Designing a minibinder against a Myxococcota DAGKc domain-containing protein

The target is a DAGKc domain-containing protein from Myxococcota, or possibly one domain of it.

Target sequence: MSTLFTIMNPAAGGGRARECFGDARERIERAGIDLEVHETEGPGHAREIAREARQSGVSRFLAVGGDGTSFEVVDGIFGTGPGEPGDLSDDRPTPTLAMLPLGTGNSFLRDFDIDTTDLAIEAIARGRERSCDVIRVKHRDGVIHYINLLSIGFTADAGGLMNRRFKALGPAGYVLATVVCTARLKHPVFPMRLDGGDLDDRPAVLLSFSNSKFTGGTMMMAPAADVGDGELDVIRVGDLSRVGLLRTFPKIFTGKHVGEPGVEATRAKRVELEGLGELECMVDGEVIPLTLEALEVVPGALKVIA

Starting binder sequence: ELSEEEREEKLERLAERLFRKAEKFAENYEEMSPEERKEEMEMFLGAHKLLAEALFSNDDDILERLEEAVDAI

Structure prediction before any mutation:
């Protein structure tokens, strides 16, 4: 008997998740997979449910929702709560995660060409497990984990402004936030070392530390990323003018920004960040204030059903 | 007729004006009625679309339309 501990966000897709889940559940259960369903009640709850289940010995999870639900589940699986260290000698079975995208984004599954609900259900029924890396973030107040990307600079600024001021405008609000951030364009310095190398303290519009290719459902931030190669992709958008940024930004949707002057892509297993102070970070689409210290690839830490 | 450098310079000036209008919109947003927010957003999106077209085109007509759209905001 195969059982998936299911964490379901009924509000995903504007409530569509609740309407569509019944059919998906029947199809999955018909394939011989039992679902133990736990519904979330709001932001952060999926993380708490996943943490408690993992601590109780659960190793097989299904996240039902969008990128935010998947992020909380992953972070819950690998997080032990504030002030608790991760256990690097953990003898528990490698956790397995399936994802059923009934939210606004489906970034991680796109790396496997799973871009419809039907394909996701078929993958779950088939049960093929793929070894995937997880990125561990050490920050002043603890540790978090993600599977798509963490970005700082322009993208976090625009996301934060959207959330604080323009959320009621929907997608148009993000366009406005992006243009306002372009008008206020900053070139901060994010001192970093890749794999113990030389200090890189050049001004940058944004940095992305990507495990997978996509974010926000459709933005191909890191076209060369591979979720299972033991490395993360560092995308640096350098000291561009406002017009230069406007010309580069649309290319992110096809990954063609990496070929542009001022945009650099490299790979690393570990990133050390120095003296940043607290700043807004976009982590798998969620804006979180963090005092970053280090990012590191945890190779093969997760099995994904894809 | 404008040289490529002169065309680029004009585009940068129009973009700067649009950016300033966007900042004013953002500053006034909380004080605007829902109807005012919608009207201003529609004008802004129209101008932003023209700016995007101008970034990938050498059509001087688009620059003139962009200037008119920015002036109207």
């Amino acid at each position: 008997m195969s059982t998936l501990f299911t964490i379901m966000n009924p509000a995903a897709g504007g409530g569509r998740a609740r309407e569509c889940f019944g059919d998906a559940r029947e199809r999955i259960e018909r394939a011989g997979i039992d679902l133990e369903v736990h519904e979330t009640e709001g932001p952060g709850h999926a993380r708490e449910i996943a943490r408690e289940a993992r601590q109780s010995g659960v190793s097989r999870f299904l996240a039902v929702g969008g990128d935010g639900t998947s992020f909380e589940v992953v972070d819950g699986i690998f997080g032990t709560g504030p002030g608790e260290p991760g256990d690097l000698s953990d003898d528990r079975p490698t956790p397995t995660l399936a994802m059923l995208p009934l939210g606004t984004g489906n970034s991680f599954l796109r790396d496997f060409d799973i871009d419809t609900t039907d394909l996701a259900i078929e993958a779950i029924a088939r049960g093929r497990e793929r070894s995937c890396d997880v990125i561990r973030v050490k920050h002043r107040d603890g540790v978090i984990h993600y599977i798509n990307l963490l970005s700082i600079g322009f993208t976090a600024d625009a996301g934060g402004l959207m959330n604080r001021r323009f959320k009621a405008l929907g997608p148009a609000g993000y366009v406005l936030a992006t243009v306002v951030c372009t008008a206020r364009l900053k070139h901060p310095v994010f001192p970093m070392r890749l794999d113990g190398g030389d200090l890189d303290d050049r001004p940058a519009v944004l940095l992305s530390f990507s495990n997978s290719k996509f974010t926000g459902g459709t933005m191909m931030m890191a076209p060369a990323a591979d979720v299972g190669d033991g490395e993360l992709d560092v995308i640096r958008v350098g000291d561009l003018s406002r017009v230069g940024l406007l010309r580069t930004f649309p290319k992110i949707f096809t990954g063609k920004h990496v070929g542009e002057p001022g945009v650099e892509a490299t790979r690393a297993k570990r990133v050390e960040l120095e003296g940043l102070g607290e700043l807004e970070c976009m982590v798998d689409g969620e804006v979180i204030p963090l005092t970053l210290e280090a990012l590191e690839v945890v190779p093969g830490a997760l099995k994904v059903i894809a | 007729e404008l040289s490529e450098e002169e065309r680029e310079e004009k585009l940068e000036r129009l973009a700067e004006r649009l950016f300033r209008k966007a900042e004013k919109f953002a500053e006034n947003y909380e004080e605007m009625s829902p109807e005012e927010r919608k009207e201003e957003m529609e004008m802004f999106l129209g101008a932003h679309k023209l700016l995007a077209e101008a970034l990938f085109s050498n059509d001087d007509d688009i620059l003139e339309r962009l200037e008119e759209a920015v002036d109207a905001i």

All structures and outcomes here are computed, and none has been checked by experiment.

The first round puts aspartate in place of the binder's Ala26, which contacts the target's Arg165 and Val180, and glutamine in place of Ala52, which has no steady partner. Predicted affinity stands far above that of the starting design, and this variant becomes the reference, the best design so far. Asp26 forms salt bridges with the target's Arg165 and Arg184, while Gln52 only grazes Leu246 and Pro250. An acid between two arginines is a plausible explanation, though the substitutions are not tested separately.

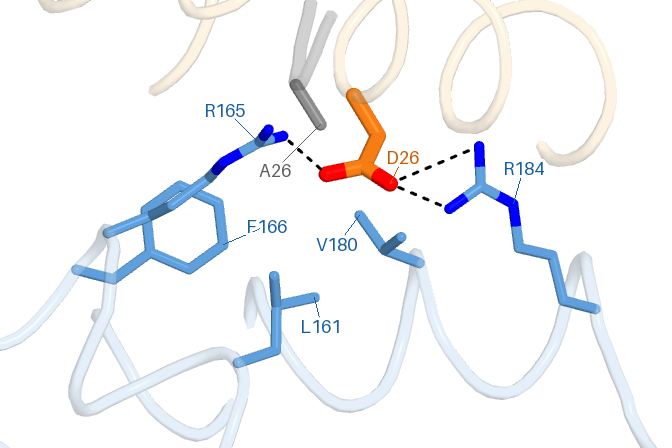
Aspartate in place of Ala26 near Arg165, Val180 and Arg184, with the old side chain gray, the new one orange and target residues blue. These views use one predicted model apiece and draw its polar contacts as dashes; some don't hold up in repeat predictions, and the text doesn't count them.

Next, threonine replaces the binder's salt-bridging Asp26, and lysine replaces Tyr29, which lies against the target's Arg165 and Phe166. The variant's predicted affinity comes out far behind the reference. Lys29 keeps the tyrosine's contacts, but Thr26 touches only Phe166. Trading an acid for a base beside two arginines probably costs electrostatic attraction.

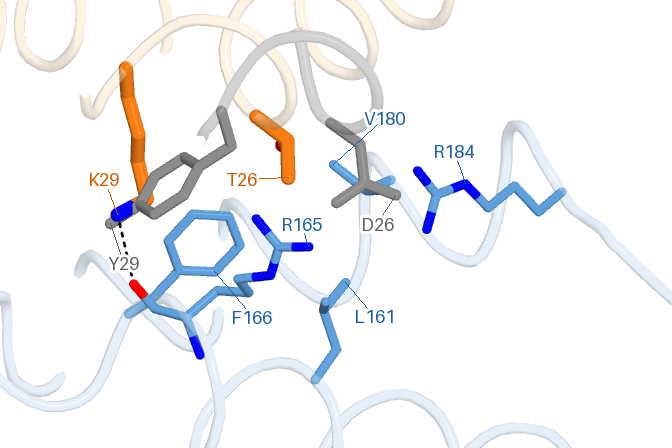
Threonine in place of Asp26 and lysine in place of Tyr29, near Arg165, Phe166 and Arg184.

On the binder's second helix, Leu55 rests on the target's Leu246 and Arg247, and Phe56 on Arg247 and Pro250. With lysine in place of Leu55 and tryptophan in place of Phe56, the binder is expected to bind less tightly. Lys55 makes only a hydrogen bond to the Leu246 backbone, and Trp56 finds no lasting partner. Lost nonpolar packing is the likely cause.

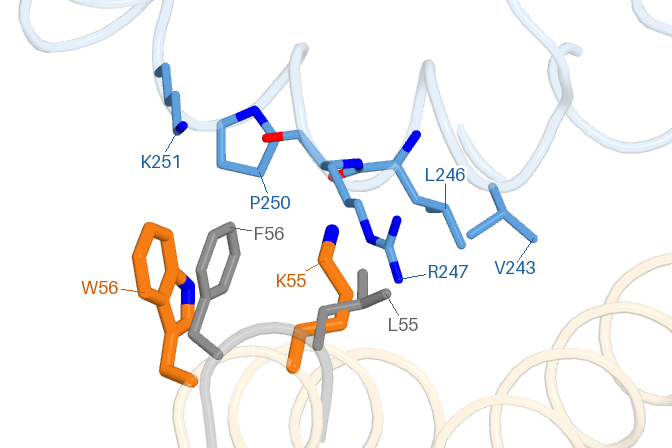
Lysine in place of Leu55 and tryptophan in place of Phe56, near Leu246, Arg247 and Pro250.

The following round tries tryptophan in place of the binder's Tyr29, which packs against the target's Arg165 and Phe166 and hydrogen-bonds to the Arg165 backbone. Modelled affinity stands above that of the reference, and the substitution is kept. Trp29 retains both neighbors without the hydrogen bond, suggesting that a broad aromatic face is worth more here than that bond.

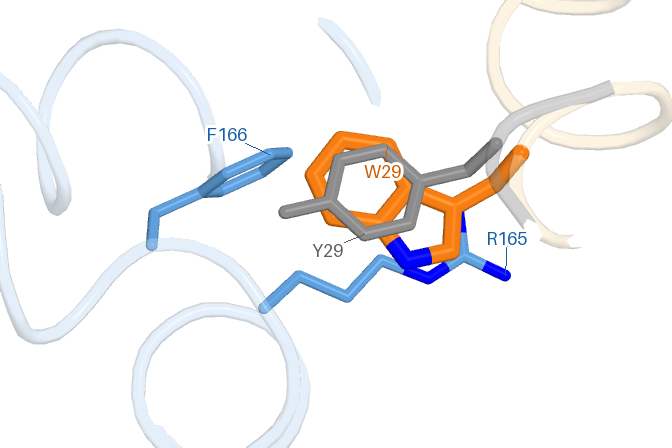
Tryptophan in place of Tyr29, beside Arg165 and Phe166.

The binder's Phe25 also leans on the target's Phe166, and alanine now takes its place. Set against the reference, computed affinity comes out far behind. Ala25 makes no steady contact, and the binder's Met41 loses Phe166 too. The ring seems to hold a hydrophobic cluster together, which a methyl group cannot do.

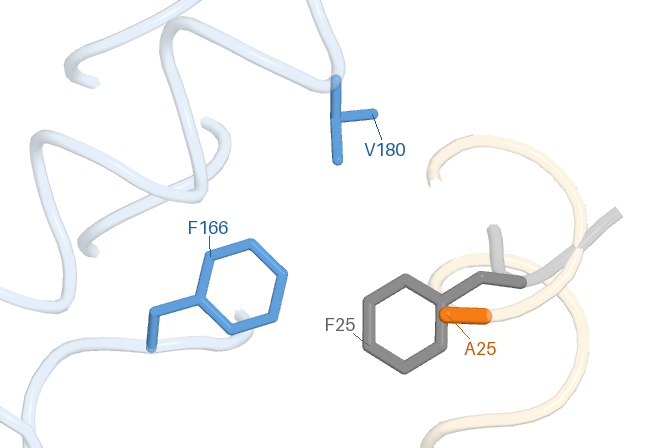
Alanine in place of Phe25, near Phe166 and Val180.

Glutamate is then tried in place of the binder's Trp29, which covers the target's Arg165 and Phe166. The binder is expected to bind far less tightly, and no reliable bound arrangement emerges. There are thus no contacts to interpret, but a nearby arginine apparently does not make an acid a substitute for the ring.

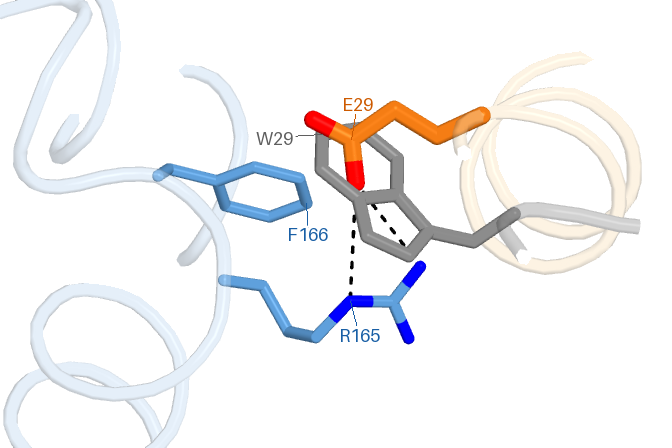
Glutamate in place of Trp29, with Arg165 and Phe166.

The next substitution is leucine in place of the binder's Phe19, which sits among the target's Thr182, Ala183, Arg242 and Leu246. Predicted affinity stands above that of the reference, so leucine is carried forward. It touches the same residues, while the binder's Glu16 gains Val243 and Phe25 gains Val180. The smaller side chain may let the first helix settle more comfortably.

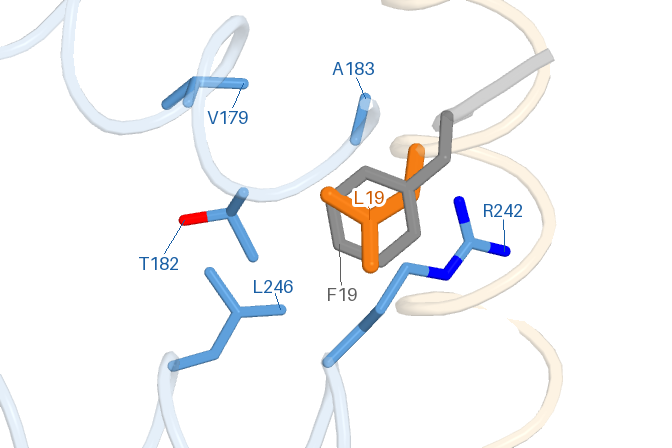
Leucine in place of Phe19, among Thr182, Ala183, Arg242 and Leu246.

Glycine now replaces the binder's Glu16, which pairs with the target's Arg242 and touches Val243, and leucine replaces Ala22, which brushes Val179 and Ala183. This variant comes out behind the reference in predicted affinity. Leu22 packs against Val179, but Gly16 contacts nothing steadily. Losing the Glu16 salt bridge and putting flexible glycine in a helix could both contribute, and the leucine's own effect is unknown.

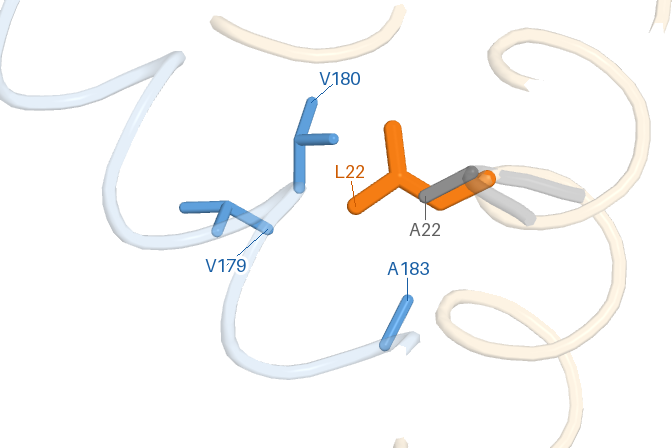
Leucine in place of Ala22, near Val179, Val180 and Ala183.

The binder's Ala15 lies just within reach of the target's Val243 and Leu246, while Leu45 nestles against Ala172, Val175 and Leu176. With phenylalanine in place of Ala15 and lysine in place of Leu45, much weaker binding is expected. Phe15 reaches Arg242, Val243 and Leu246, but Lys45 only skims Ala172. A charge suits that nonpolar patch poorly, and the ring may also crowd the binder's Leu19, which loses Leu246.

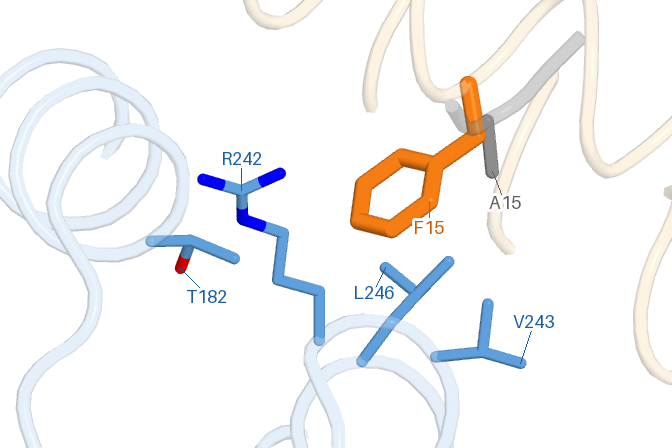
Phenylalanine in place of Ala15, near Arg242, Val243 and Leu246.

Another round puts tyrosine in place of the binder's Phe25, which touches the target's Phe166 and Val180, and phenylalanine in place of Leu55, which now touches Arg247. Modelled affinity stands about level with that of the reference, which is retained. Tyr25 exchanges Val180 for Leu176, and Phe55 adds Val243 and Leu246. The binder's Met41 and Leu45 each lose a partner, so gains and losses may cancel.

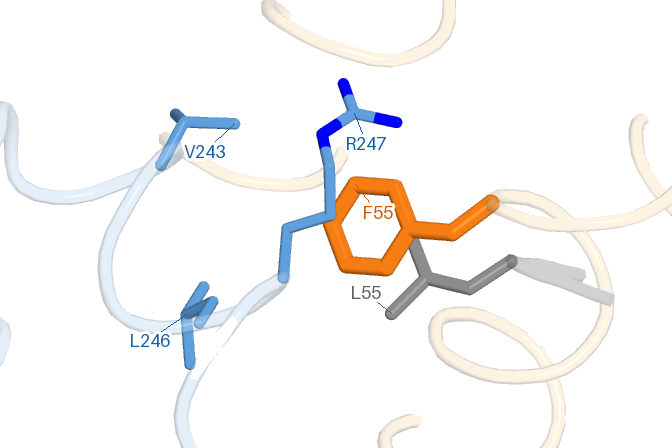
Phenylalanine in place of Leu55, near Val243, Leu246 and Arg247.

Tyrosine then returns in place of the binder's Trp29, against the target's Arg165 and Phe166, along with valine in place of Leu45, against Ala172, Val175 and Leu176. Computed affinity comes out behind the reference. Tyr29 restores the backbone hydrogen bond, and Val45 reaches only Ala172. This agrees with the earlier preference for tryptophan, and valine may also be too short for its patch.

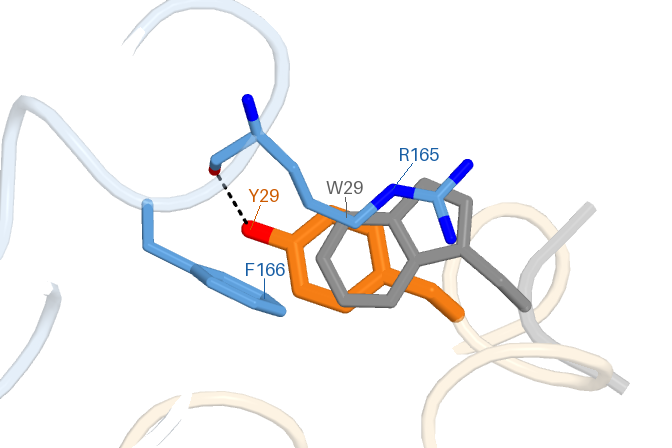
Tyrosine in place of Trp29, beside Arg165 and Phe166.

The binder's Glu12 makes only glancing contact with the target's Val243 and Arg247. With arginine in place of Glu12, the binder is expected to bind about as tightly, and the reference is unchanged. Arg12 lies against Val243, and the binder's Phe56 picks up Lys251. Tolerance of a charge reversal suggests that charge matters little at this position.

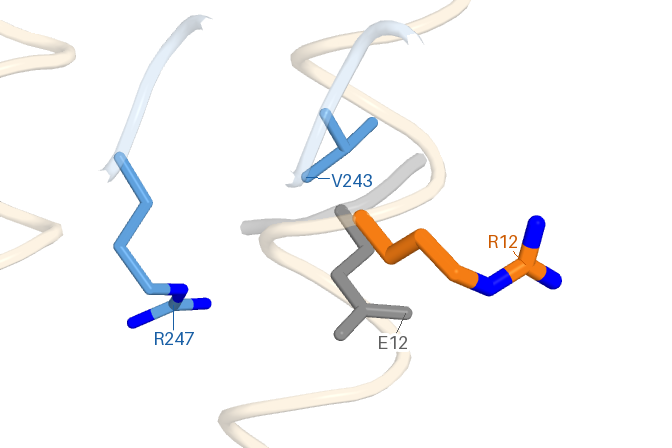
Arginine in place of Glu12, near Val243 and Arg247.

Next come arginine in place of the binder's His48, which rests on the target's Val175 and Val179, and methionine in place of Leu55, which rests on Arg247. Predicted affinity stands above that of the reference, and both are kept. Arg48 packs against Val179 and Leu246 and hydrogen-bonds to the Leu246 backbone, while Met55 contacts Leu246 and Arg247. Both long, flexible side chains may help by closing around Leu246, though their shares cannot be separated.

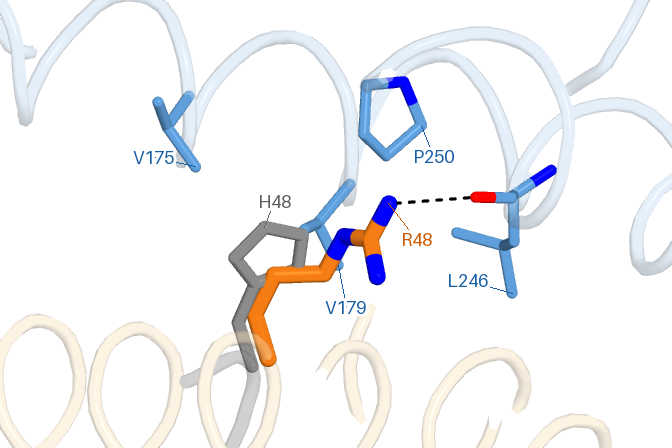
Arginine in place of His48, near Val175, Val179 and Leu246.

Tryptophan is now tried in place of the binder's Glu12, still only lightly touching the target's Val243 and Arg247. The variant's modelled affinity comes out far behind the reference. Trp12 packs against Val243, Leu246 and Arg247, but the binder's Ala15 and Glu16 lose Val243, and Phe25 loses Val180. The bulky ring probably makes its contacts by displacing the helix.

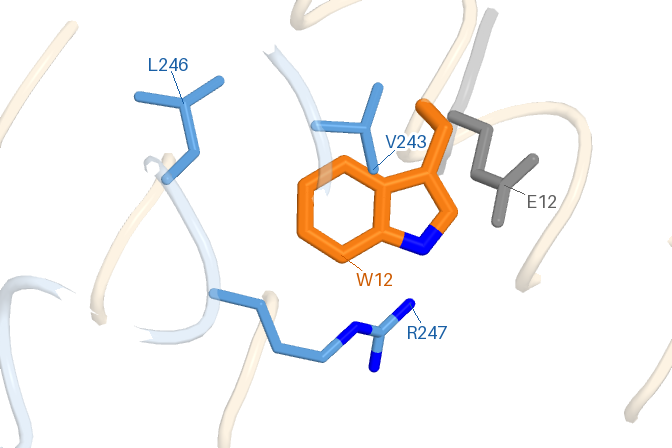
Tryptophan in place of Glu12, near Val243, Leu246 and Arg247.

Alanine then replaces the same peripheral Glu12, and proline replaces the binder's Met41, which contacts the target's Phe166, Leu169 and Leu176. The binder is expected to bind far less tightly, and its placement on the target becomes uncertain. Proline is the likelier cause, since it disrupts helices and lacks methionine's reach, but neither substitution is tested alone.

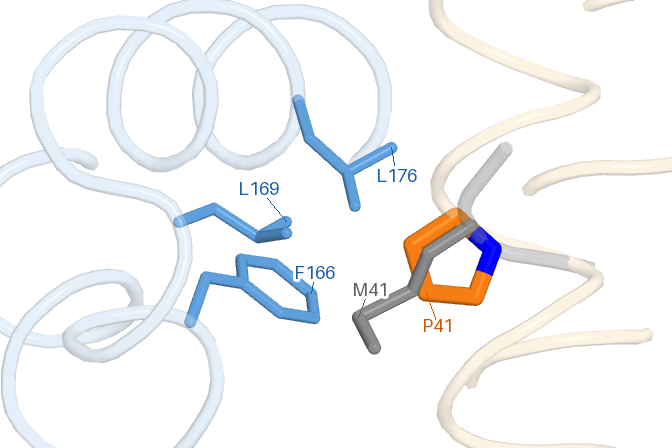
Proline in place of Met41, overlaid on the earlier design's pose, near Phe166, Leu169 and Leu176.

Tyrosine is again put in place of the binder's Phe25, against the target's Phe166 and Val180, this time with aspartate in place of Glu30, which has no steady partner. Predicted affinity stands below that of the reference. Asp30 just brushes Arg165, and Tyr25 again shifts from Val180 to Leu176 as the binder's Met41 and Leu45 lose contacts. The hydroxyl may disturb this cluster, a cost that Phe55 perhaps offset earlier, although aspartate could also be responsible.

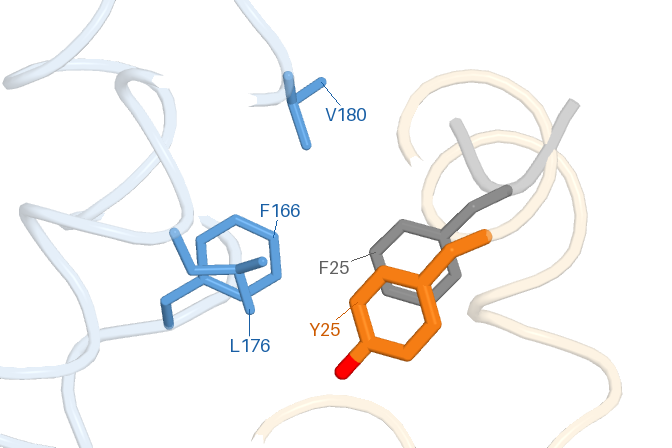
Tyrosine in place of Phe25, near Phe166, Leu176 and Val180.

The best design overall carries Leu19, Asp26, Trp29, Arg48, Gln52 and Met55. Its modelled interface is confident, and its predicted affinity is far above that of the start.

Final binder sequence: ELSEEEREEKLERLAERLLRKAEKFDENWEEMSPEERKEEMEMFLGARKLLQEAMFSNDDDILERLEEAVDAI

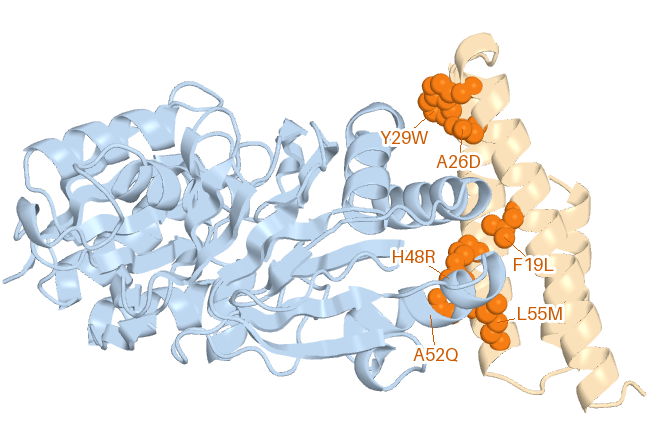
The whole final complex, with the target pale blue, the binder pale orange and side chains that differ from the start as orange spheres.

The predictions favor a binder that covers this target's nonpolar helical surface and meets its arginines with acids. Around the target's Phe166 and Leu176, they favor phenylalanine at binder position 25 and tryptophan at 29, supported by hydrophobic Met41 and Leu45. Around the target's Leu246, they favor leucine over phenylalanine at 19, and arginine at 48 together with methionine at 55. The binder's Asp26 pairs with Arg165 and Arg184, Glu16 with Arg242, and Glu8 with Arg247.

The predictions argue against a small side chain at 25, an acid at 29 and a bulky ring at 12. Less certainly, because these substitutions come in pairs, they disfavor losing the acid at 26, lysine at 45 or 55, and glycine or proline within the helices. New contacts appear to help only when the surrounding packing survives them.